Q: The target is a bacterial DUF4143 domain-containing protein, possibly just one domain of it, and the binder is an antibody Fv.

Target sequence: MNPKKVYCVDNGVVFVTSPSFTRDEGRRLENMVFAELRRRYSEIFYYNENRKECDFIVVRNSVPQLAIQVCYALTAENRKREVDGLLDALSFFKMGHGLILTYNQHDKFSVGDKTIEALPVSEYFKD

Starting heavy (HC) and light (LC) variable domains: VH: QVQLVQSGAEVKKPGSSVKVSCKASGGTFSSYVIGWVRQAPGQGLEWMGVIYIASGAKDYPQRFQGRVTITADESTATAYMELRSLRSDDTAVYYCARLNTSPLQLNSLDYWGQGTLVTVSS VL: DIQMTQSPSSLSASVGDRVTITCRASDMVLNELNWYQHKPGEAPKLLIYSASSLHTGVPSRFSGSGSGTDFTLTINNLQPEDFATYYCQQTFDDDYSFGGGTKVEIK

A model of the two together, with the target as the first chain:
Amino acid sequence: MNPKKVYCVDNGVVFVTSPSFTRDEGRRLENMVFAELRRRYSEIFYYNENRKECDFIVVRNSVPQLAIQVCYALTAENRKREVDGLLDALSFFKMGHGLILTYNQHDKFSVGDKTIEALPVSEYFKD
Amino acid sequence: QVQLVQSGAEVKKPGSSVKVSCKASGGTFSSYVIGWVRQAPGQGLEWMGVIYIASGAKDYPQRFQGRVTITADESTATAYMELRSLRSDDTAVYYCARLNTSPLQLNSLDYWGQGTLVTVSS
Amino acid sequence: DIQMTQSPSSLSASVGDRVTITCRASDMVLNELNWYQHKPGEAPKLLIYSASSLHTGVPSRFSGSGSGTDFTLTINNLQPEDFATYYCQQTFDDDYSFGGGTKVEIK
């Protein structure tokens, strides 16, 4: 099955209307997060600016309130890309806190005045 | 330590307006999200609306739309709530509070001002 | 707009008792439900966020549970300092409405 694209209303911001379907673990985790976010929230965007990506921006009450990167596992090889994408989105939307949703990793750290917290998808969305 | 200090009590006549101040300290004011809550005598807490300092965005419940204006002055680290066309049932203690912006605690009111009594009487 | 209904409106209990306060939302709020303690002459104080998570510095005798529309605040081993009015609040829609409050009185 092929993912469907939704084209941007604004430069670097794409309204997300359907999940990407794929068999790899990273894409599957991202689709699970999107499915849960869509159950909760009506306005969900993808951030992409100058090769910096953030998987989900949740807008509530016309205000960006959540910036979420989905990453099956943070590794030495991907950490900079994942964190830099999230930081760029936080700067663009003037947000102070970002979230990385993982399969089983926990972390919390600051970069400048931004705080980033990583935790498992199952923990963040538990009832 | 985050602190929110509000202006003093006020006595107003029906039909007038009131502007309550909320001075913040102990952090970066531009990153704050400030909400307003009131409590009339013998009543519960009532949500009045919010300002997002960084973007200048604001949101109010329908019942306050057109009567309330929430603003901020970054140079003095102060948020304001103005309520217009006062009625006697607007007599209440008015609180400012900070909304948490952490994804784990999102929109919880974690720090509160001391409250401002506004009395509306003829 | 989502209406929050608390019950009971008041209760009396003895020190050491287990107290249960309920909060019902008129529509789904998922886990976006907070609990506050409000004592006379003081500002409200956050106890529980996200339905069940204890705010920093809140004693572990306080706990929250529930999701969706039905929520519970439980106080175990009630202490004299727990005399207060308790409010739930939802933050799921754009009107962050509170319940009507539950006054807890110590016998």
């Amino acid at each position: 099955m092929n993912p469907k694209k939704v084209y941007c209303v604004d430069n670097g911001v794409v309204f997300v209307t359907s999940p990407s379907f794929t068999r790899d673990e990273g894409r599957r985790l991202e689709n699970m997060v999107f499915a849960e976010l869509r159950r909760r929230y009506s306005e969900i965007f993808y951030y992409n600016e100058n090769r910096k990506e953030c998987d989900f921006i949740v807008v509530r009450n016309s205000v960006p309130q959540l910036a979420i990167q989905v990453c099956y596992a943070l590794t030495a090889e991907n950490r900079k890309r994942e964190v830099d994408g999230l930081l760029d989105a936080l700067s663009f939307f003037k947000m102070g806190h970002g979230l990385i949703l993982t399969y089983n990793q926990h972390d919390k750290f600051s970069v400048g005045d931004k705080t980033i917290e990583a935790l498992p998808v199952s923990e963040y969305f538990k009832d | 330590q985050v602190q929110l200090v509000q202006s003093g009590a006020e006595v107003k006549k029906p039909g007038s307006s009131v502007k309550v101040s909320c001075k913040a300290s102990g952090g970066t004011f531009s990153s704050y999200v400030i909400g307003w809550v009131r409590q009339a005598p013998g009543q519960g807490l009532e949500w009045m609306g919010v300002i997002y300092i960084a973007s200048g965005a604001k949101d109010y419940p329908q019942r306050f739309q057109g009567r309330v204006t929430i603003t901020a002055d970054e140079s003095t680290a102060t948020a304001y709530m103005e309520l217009r066309s006062l009625r006697s049932d607007d007599t209440a203690v008015y609180y400012c509070a900070r909304l948490n912006t952490s994804p784990l605690q999102l929109n919880s009111l974690d720090y509160w001002g001391q409250g401002t009594l506004v009395t509306v009487s003829s | 707009d989502i209406q929050m209904t608390q019950s009971p409106s008041s209760l009396s209990a003895s020190v050491g008792d287990r107290v249960t306060i309920t909060c019902r939302a008129s529509d789904m709020v998922l886990n976006e439900l907070n609990w506050y303690q409000h004592k006379p002459g003081e500002a409200p104080k956050l106890l529980i966020y996200s339905a069940s998570s204890l705010h920093t510095g809140v004693p572990s005798r306080f706990s929250g549970s529930g999701s969706g529309t039905d929520f519970t605040l439980t106080i175990n081993n009630l202490q004299p300092e727990d005399f207060a009015t308790y409010y739930c609040q939802q933050t799921f829609d754009d009107d962050y409405s509170f319940g009507g409050g539950t006054k807890v009185e110590i016998k």

How does this design sit on the target?

A: All structures and binding outcomes here are computed, coming from the evaluation of modelled complexes rather than from measurement. Numbering is sequential along each chain, not an antibody scheme.

In CDR-H3, HC Pro103, Leu104 and Leu106 cover a largely nonpolar patch including the target's Leu66, Leu99, Leu119 and Tyr124. HC Tyr52 rests on target Val63 and, like HC Asn107, hydrogen-bonds to target Gln65. The light chain meets a more polar region, where LC Glu32 forms a salt bridge with target Arg60 and a hydrogen bond with target Tyr41.

Q: What does LC Y96P in CDR-L3 do?

A: Predicted binding is weaker, so the starting design remains the incumbent, the best so far. LC Tyr96 hydrogen-bonds to target Asn61, whereas proline has neither the reach nor a hydroxyl and makes no lasting contact. The bond from LC Glu32 to target Tyr41 also disappears.

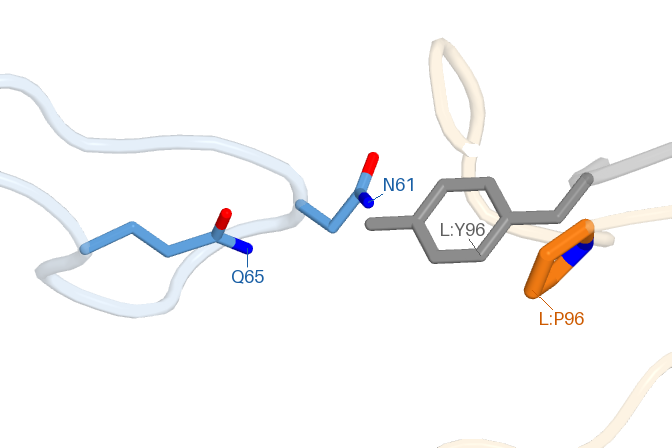
LC Y96P is shown near target Asn61 and Gln65, with the old side chain gray, the new one orange and target residues blue. Throughout, dashed lines are the polar contacts of just the one model drawn; the text goes by what most predictions agree on, which may be fewer bonds.

Q: And HC T101M in CDR-H3?

A: It scores above the starting design and becomes the incumbent. Threonine's hydrogen bond to target His97 is given up, and methionine only grazes target Gln65 and His97. A longer, flexible side chain may fit better, but these contacts do not explain the gain.

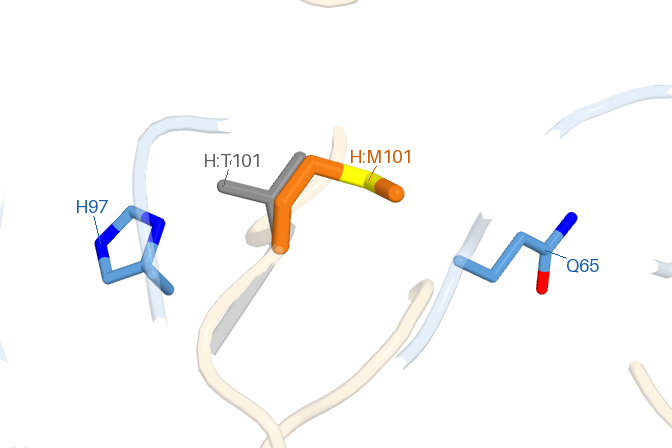
HC T101M is shown with target Gln65 and His97.

Q: How does HC L106P fare in the same loop?

A: Predicted binding is much weaker. HC Leu106 lies against target Leu66, a natural hydrophobic pairing, and the proline variant has no reliable placement on the target. Proline probably cannot reach as far and may also distort the loop.

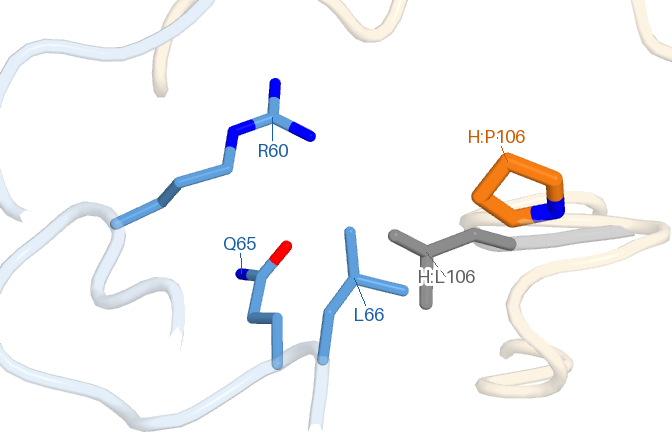
HC L106P is overlaid on the incumbent's pose, with target Arg60, Gln65 and Leu66.

Q: What about HC A54D in CDR-H2?

A: This variant scores below the incumbent. Both alanine and aspartate touch target Lys94, but no salt bridge appears. The carboxylate may lose some of its surrounding water without gaining a partner.

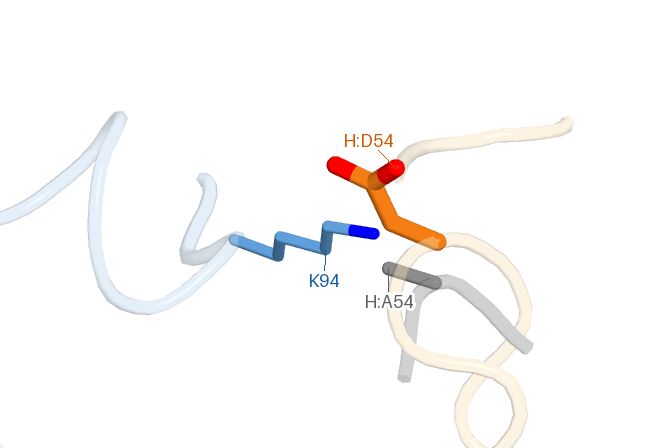
HC A54D is shown beside target Lys94.

Q: What happens with LC T91P in CDR-L3?

A: Predicted binding is essentially unchanged, and the mutation is not kept. The hydrogen bond to target Arg60 comes from the backbone and survives the swap. Arg60 trades its salt bridge with LC Glu32 for one with LC Asp94, which also bonds to target Asn61, while HC Pro103 gains contact with target His97. These changes seem to balance out.

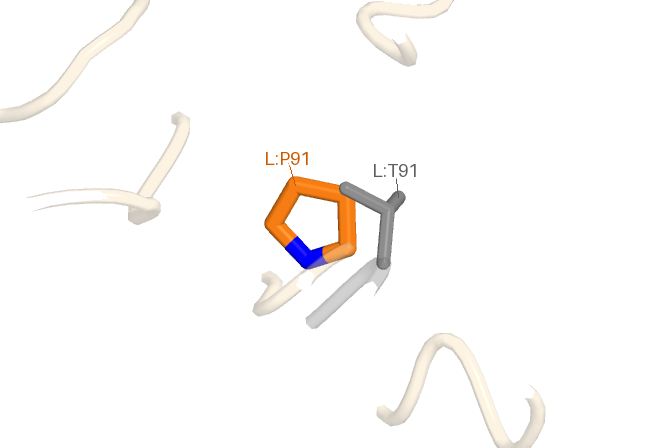
LC T91P is shown, with no target residue near enough to draw.

Q: And HC S102V in CDR-H3?

A: The variant falls below the incumbent. Valine contacts target His97 as serine does, but neighboring HC Pro103 loses its backbone hydrogen bond to target Tyr124. Branching so close to the backbone may nudge the loop out of position.

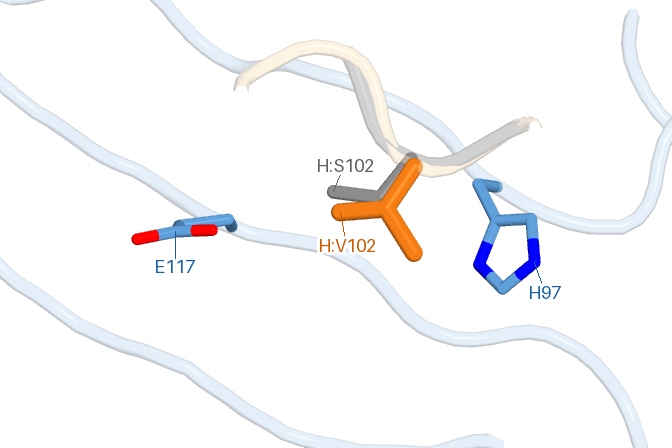
HC S102V is shown with target His97 and Glu117.

Q: What does HC M101N do?

A: It scores far below the incumbent. Methionine only brushes target Gln65 and His97, yet with asparagine the model finds no dependable binding arrangement. Threonine is polar too and is tolerated, so polarity alone is no explanation, and the contacts leave the cause open.

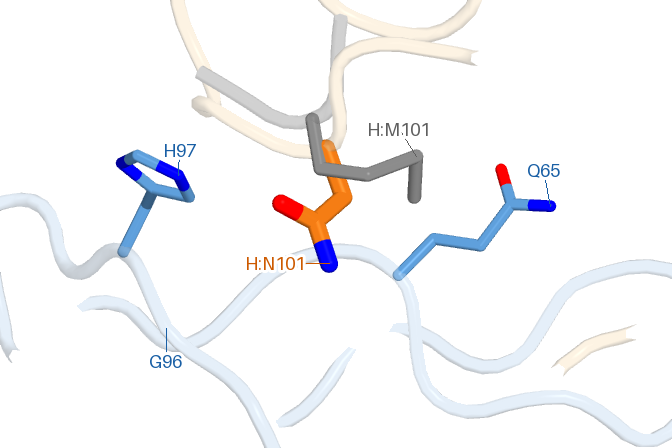
HC M101N is shown with target Gln65, Gly96 and His97.

Q: How do HC Y52M, HC N107S and LC D94Q fare together?

A: Predicted binding is much weaker, and the variant's position on the target is uncertain. In the incumbent, HC Tyr52 and Asn107 both hydrogen-bond to target Gln65, while LC Asp94 lightly touches target Asn61. Methionine lacks the hydroxyl and serine is shorter than asparagine, so Gln65 may be left poorly partnered, but no single mutation can be blamed.

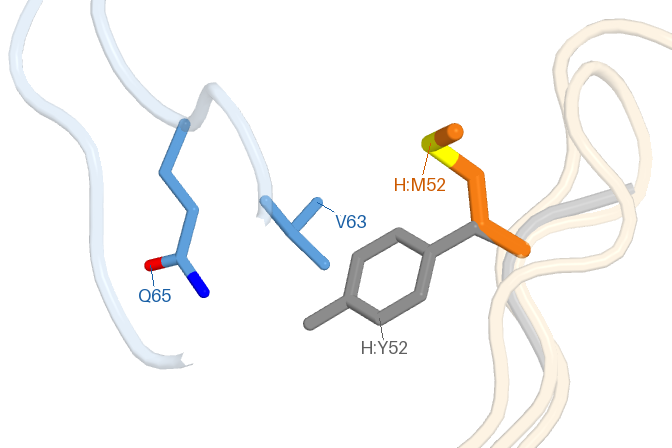
HC Y52M is overlaid on the incumbent's pose, with target Val63 and Gln65.

Q: What about HC L106V?

A: This scores far below the incumbent, with no trustworthy pose. Valine is hydrophobic but a carbon shorter than leucine and branched nearer the backbone. As with proline, the contact with target Leu66 seems to require leucine's reach and shape.

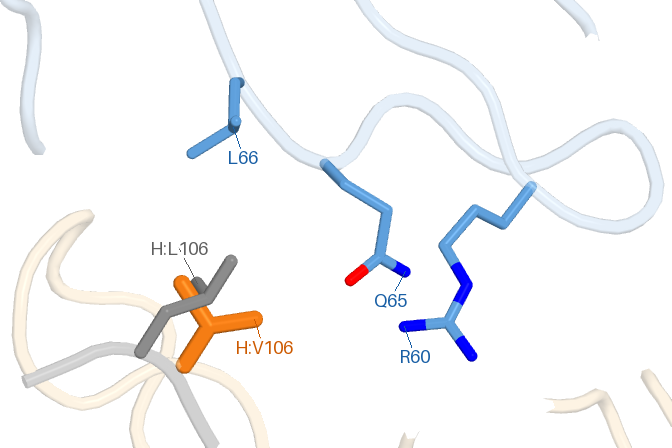
HC L106V is shown with target Arg60, Gln65 and Leu66.

Q: And HC Y52Q on its own?

A: Predicted binding is stronger, making this the incumbent, with HC Met101 carried along. Glutamine gives up tyrosine's bond to target Gln65 but keeps the contact with Val63, adds one with Pro64, and hydrogen-bonds to the target backbone at Phe93 and Lys94. HC Val33 and Val50 now meet target Val63, and HC Asp59 meets target Asn61. The slimmer side chain plausibly lets the heavy chain settle closer while its amide finds new partners.

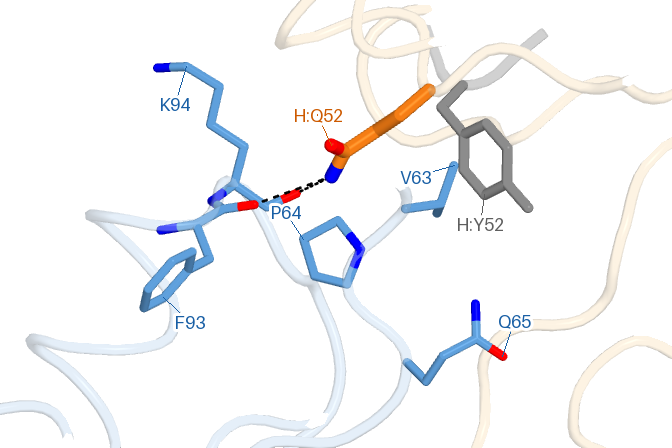
HC Y52Q is shown with target Val63, Pro64, Gln65, Phe93 and Lys94.

Q: What comes of combining HC D59N, HC S102H and LC F92M?

A: The combination scores above the incumbent and replaces it. HC Asn59 stays against target Asn61 and hydrogen-bonds to it, where aspartate bonds to target Ser62. HC His102 keeps serine's contact with target His97. LC Met92, like phenylalanine, leans on target Arg40 and bonds through its backbone to Arg60.

Nearby, HC Val50 reaches target Asn61, LC Asp94 bonds to that residue's backbone, and LC Tyr96 bonds to target Gln65. Contacts are lost between HC Gln52 and target Pro64, HC Pro103 and target Leu66, and LC Tyr96 and target Arg60. The richer network around Asn61 may explain the gain, though the credit cannot be divided among the mutations.

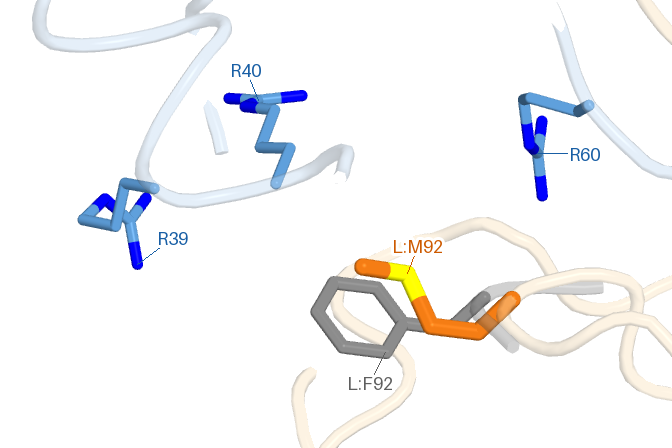
LC F92M is shown with target Arg39, Arg40 and Arg60.

Q: How does HC V50R in CDR-H2 do?

A: Predicted binding is far weaker. Valine fits against target Asn61 and Val63, while the arginine variant has no convincing pose. A long, charged side chain probably crowds this spot, and it may be repelled by target Arg60.

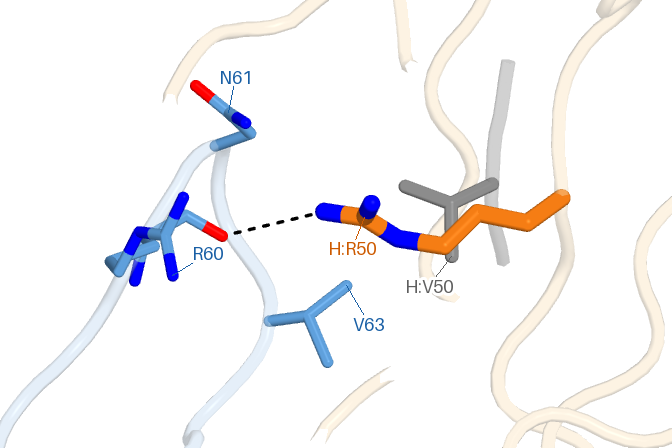
HC V50R is shown with target Arg60, Asn61 and Val63.

Q: And HC A57P in that loop?

A: It scores below the incumbent. Alanine skims target Ser62 and Val63, and proline makes no consistent contact. The hydrogen bonds from HC Asn59 and LC Asp94 to target Asn61 vanish, as does the one from LC Tyr96 to target Gln65, although Tyr96 regains contact with target Arg60. Proline's backbone constraint may shift the loop and unsettle this network.

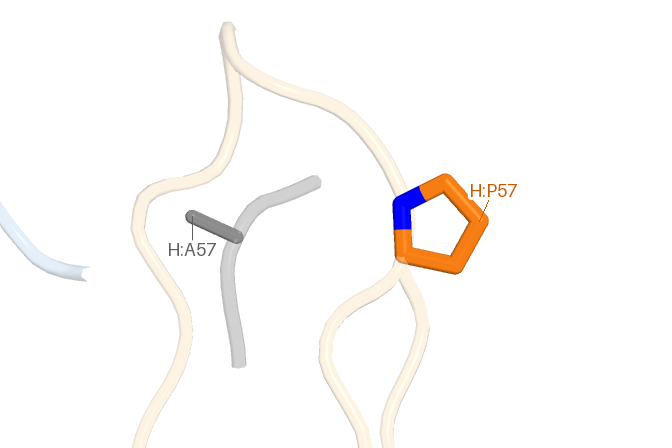
HC A57P is shown with the earlier binder overlaid on the variant's pose and no target residue near enough to draw.

Q: What about HC H102P with LC N31Y and LC Y96F?

A: Predicted binding is much weaker, with no reliable docked arrangement. In the incumbent, HC His102 touches target His97, LC Asn31 in CDR-L1 grazes target Lys126 and Asp127, and LC Tyr96 bonds to target Asn61 and Gln65. Phenylalanine lacks the hydroxyl for those bonds, proline may bend CDR-H3, and the new tyrosine adds bulk. Their separate effects are unknown.

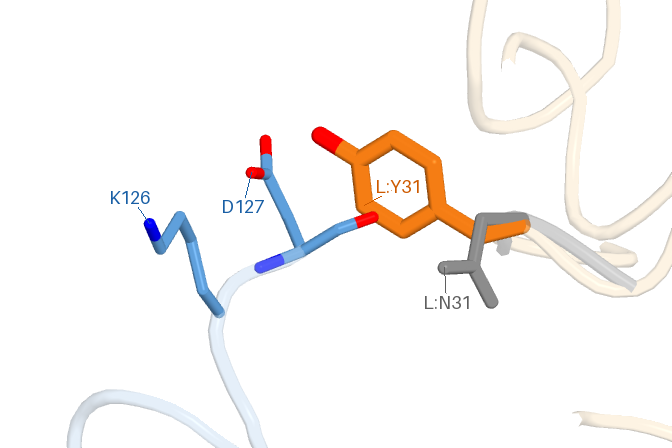
LC N31Y is overlaid on the incumbent's pose, with target Lys126 and Asp127.

Q: What does HC L106S do?

A: The variant lands far below the incumbent. Leucine now lies against both target Gln65 and Leu66, and the small, polar serine holds neither. HC Leu104 picks up target Leu99, but HC Val33 loses target Val63 and LC Tyr96 loses its bond to Gln65. This again suggests that leucine fills a space shorter side chains cannot.

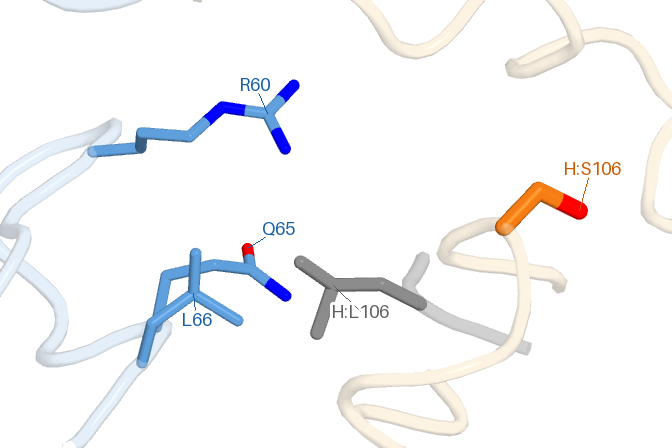
HC L106S is shown with target Arg60, Gln65 and Leu66.

Q: Which design is best overall?

A: It is the one carrying HC Y52Q, D59N, T101M and S102H with LC F92M. Its predicted binding is much stronger than the starting design's, and its interface is modelled with confidence.

Final sequences: VH: QVQLVQSGAEVKKPGSSVKVSCKASGGTFSSYVIGWVRQAPGQGLEWMGVIQIASGAKNYPQRFQGRVTITADESTATAYMELRSLRSDDTAVYYCARLNMHPLQLNSLDYWGQGTLVTVSS VL: DIQMTQSPSSLSASVGDRVTITCRASDMVLNELNWYQHKPGEAPKLLIYSASSLHTGVPSRFSGSGSGTDFTLTINNLQPEDFATYYCQQTMDDDYSFGGGTKVEIK

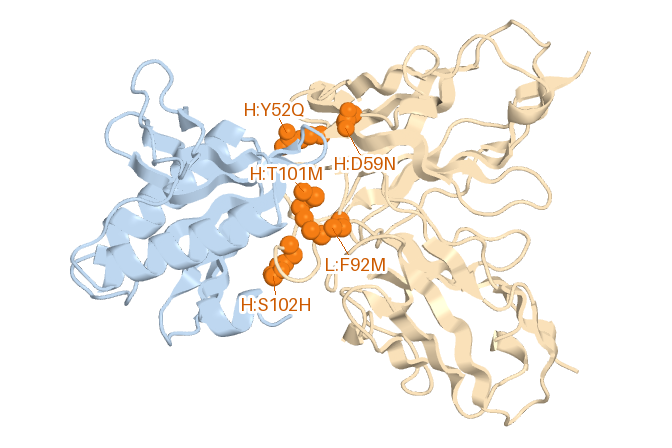
The whole final complex is shown with the target pale blue, the binder pale orange and the side chains that differ from the start as orange spheres.

Q: What does this target want from a binder?

A: The predictions favor a hydrophobic CDR-H3, with HC Leu106 on target Gln65 and Leu66, HC Pro103 on target His97 and Leu99, and HC Leu104 on target Tyr124. Methionine is preferred at HC 101. Around target Val63 they favor compact HC Val33 and Val50, with HC Gln52 reaching the target backbone at Phe93 and Lys94.

The polar region calls for hydrogen-bonding partners: HC Asn59, LC Asp94 and LC Tyr96 for target Asn61, and HC Asn107 and LC Tyr96 for target Gln65. Target Arg60 is held by LC Glu32 and the CDR-L3 backbone, though not all of these contacts are tested individually.

The predictions disfavor shortening HC Leu106, adding charge at HC 50 or 54, asparagine at HC 101, valine at HC 102, and proline at HC 57 or LC 96.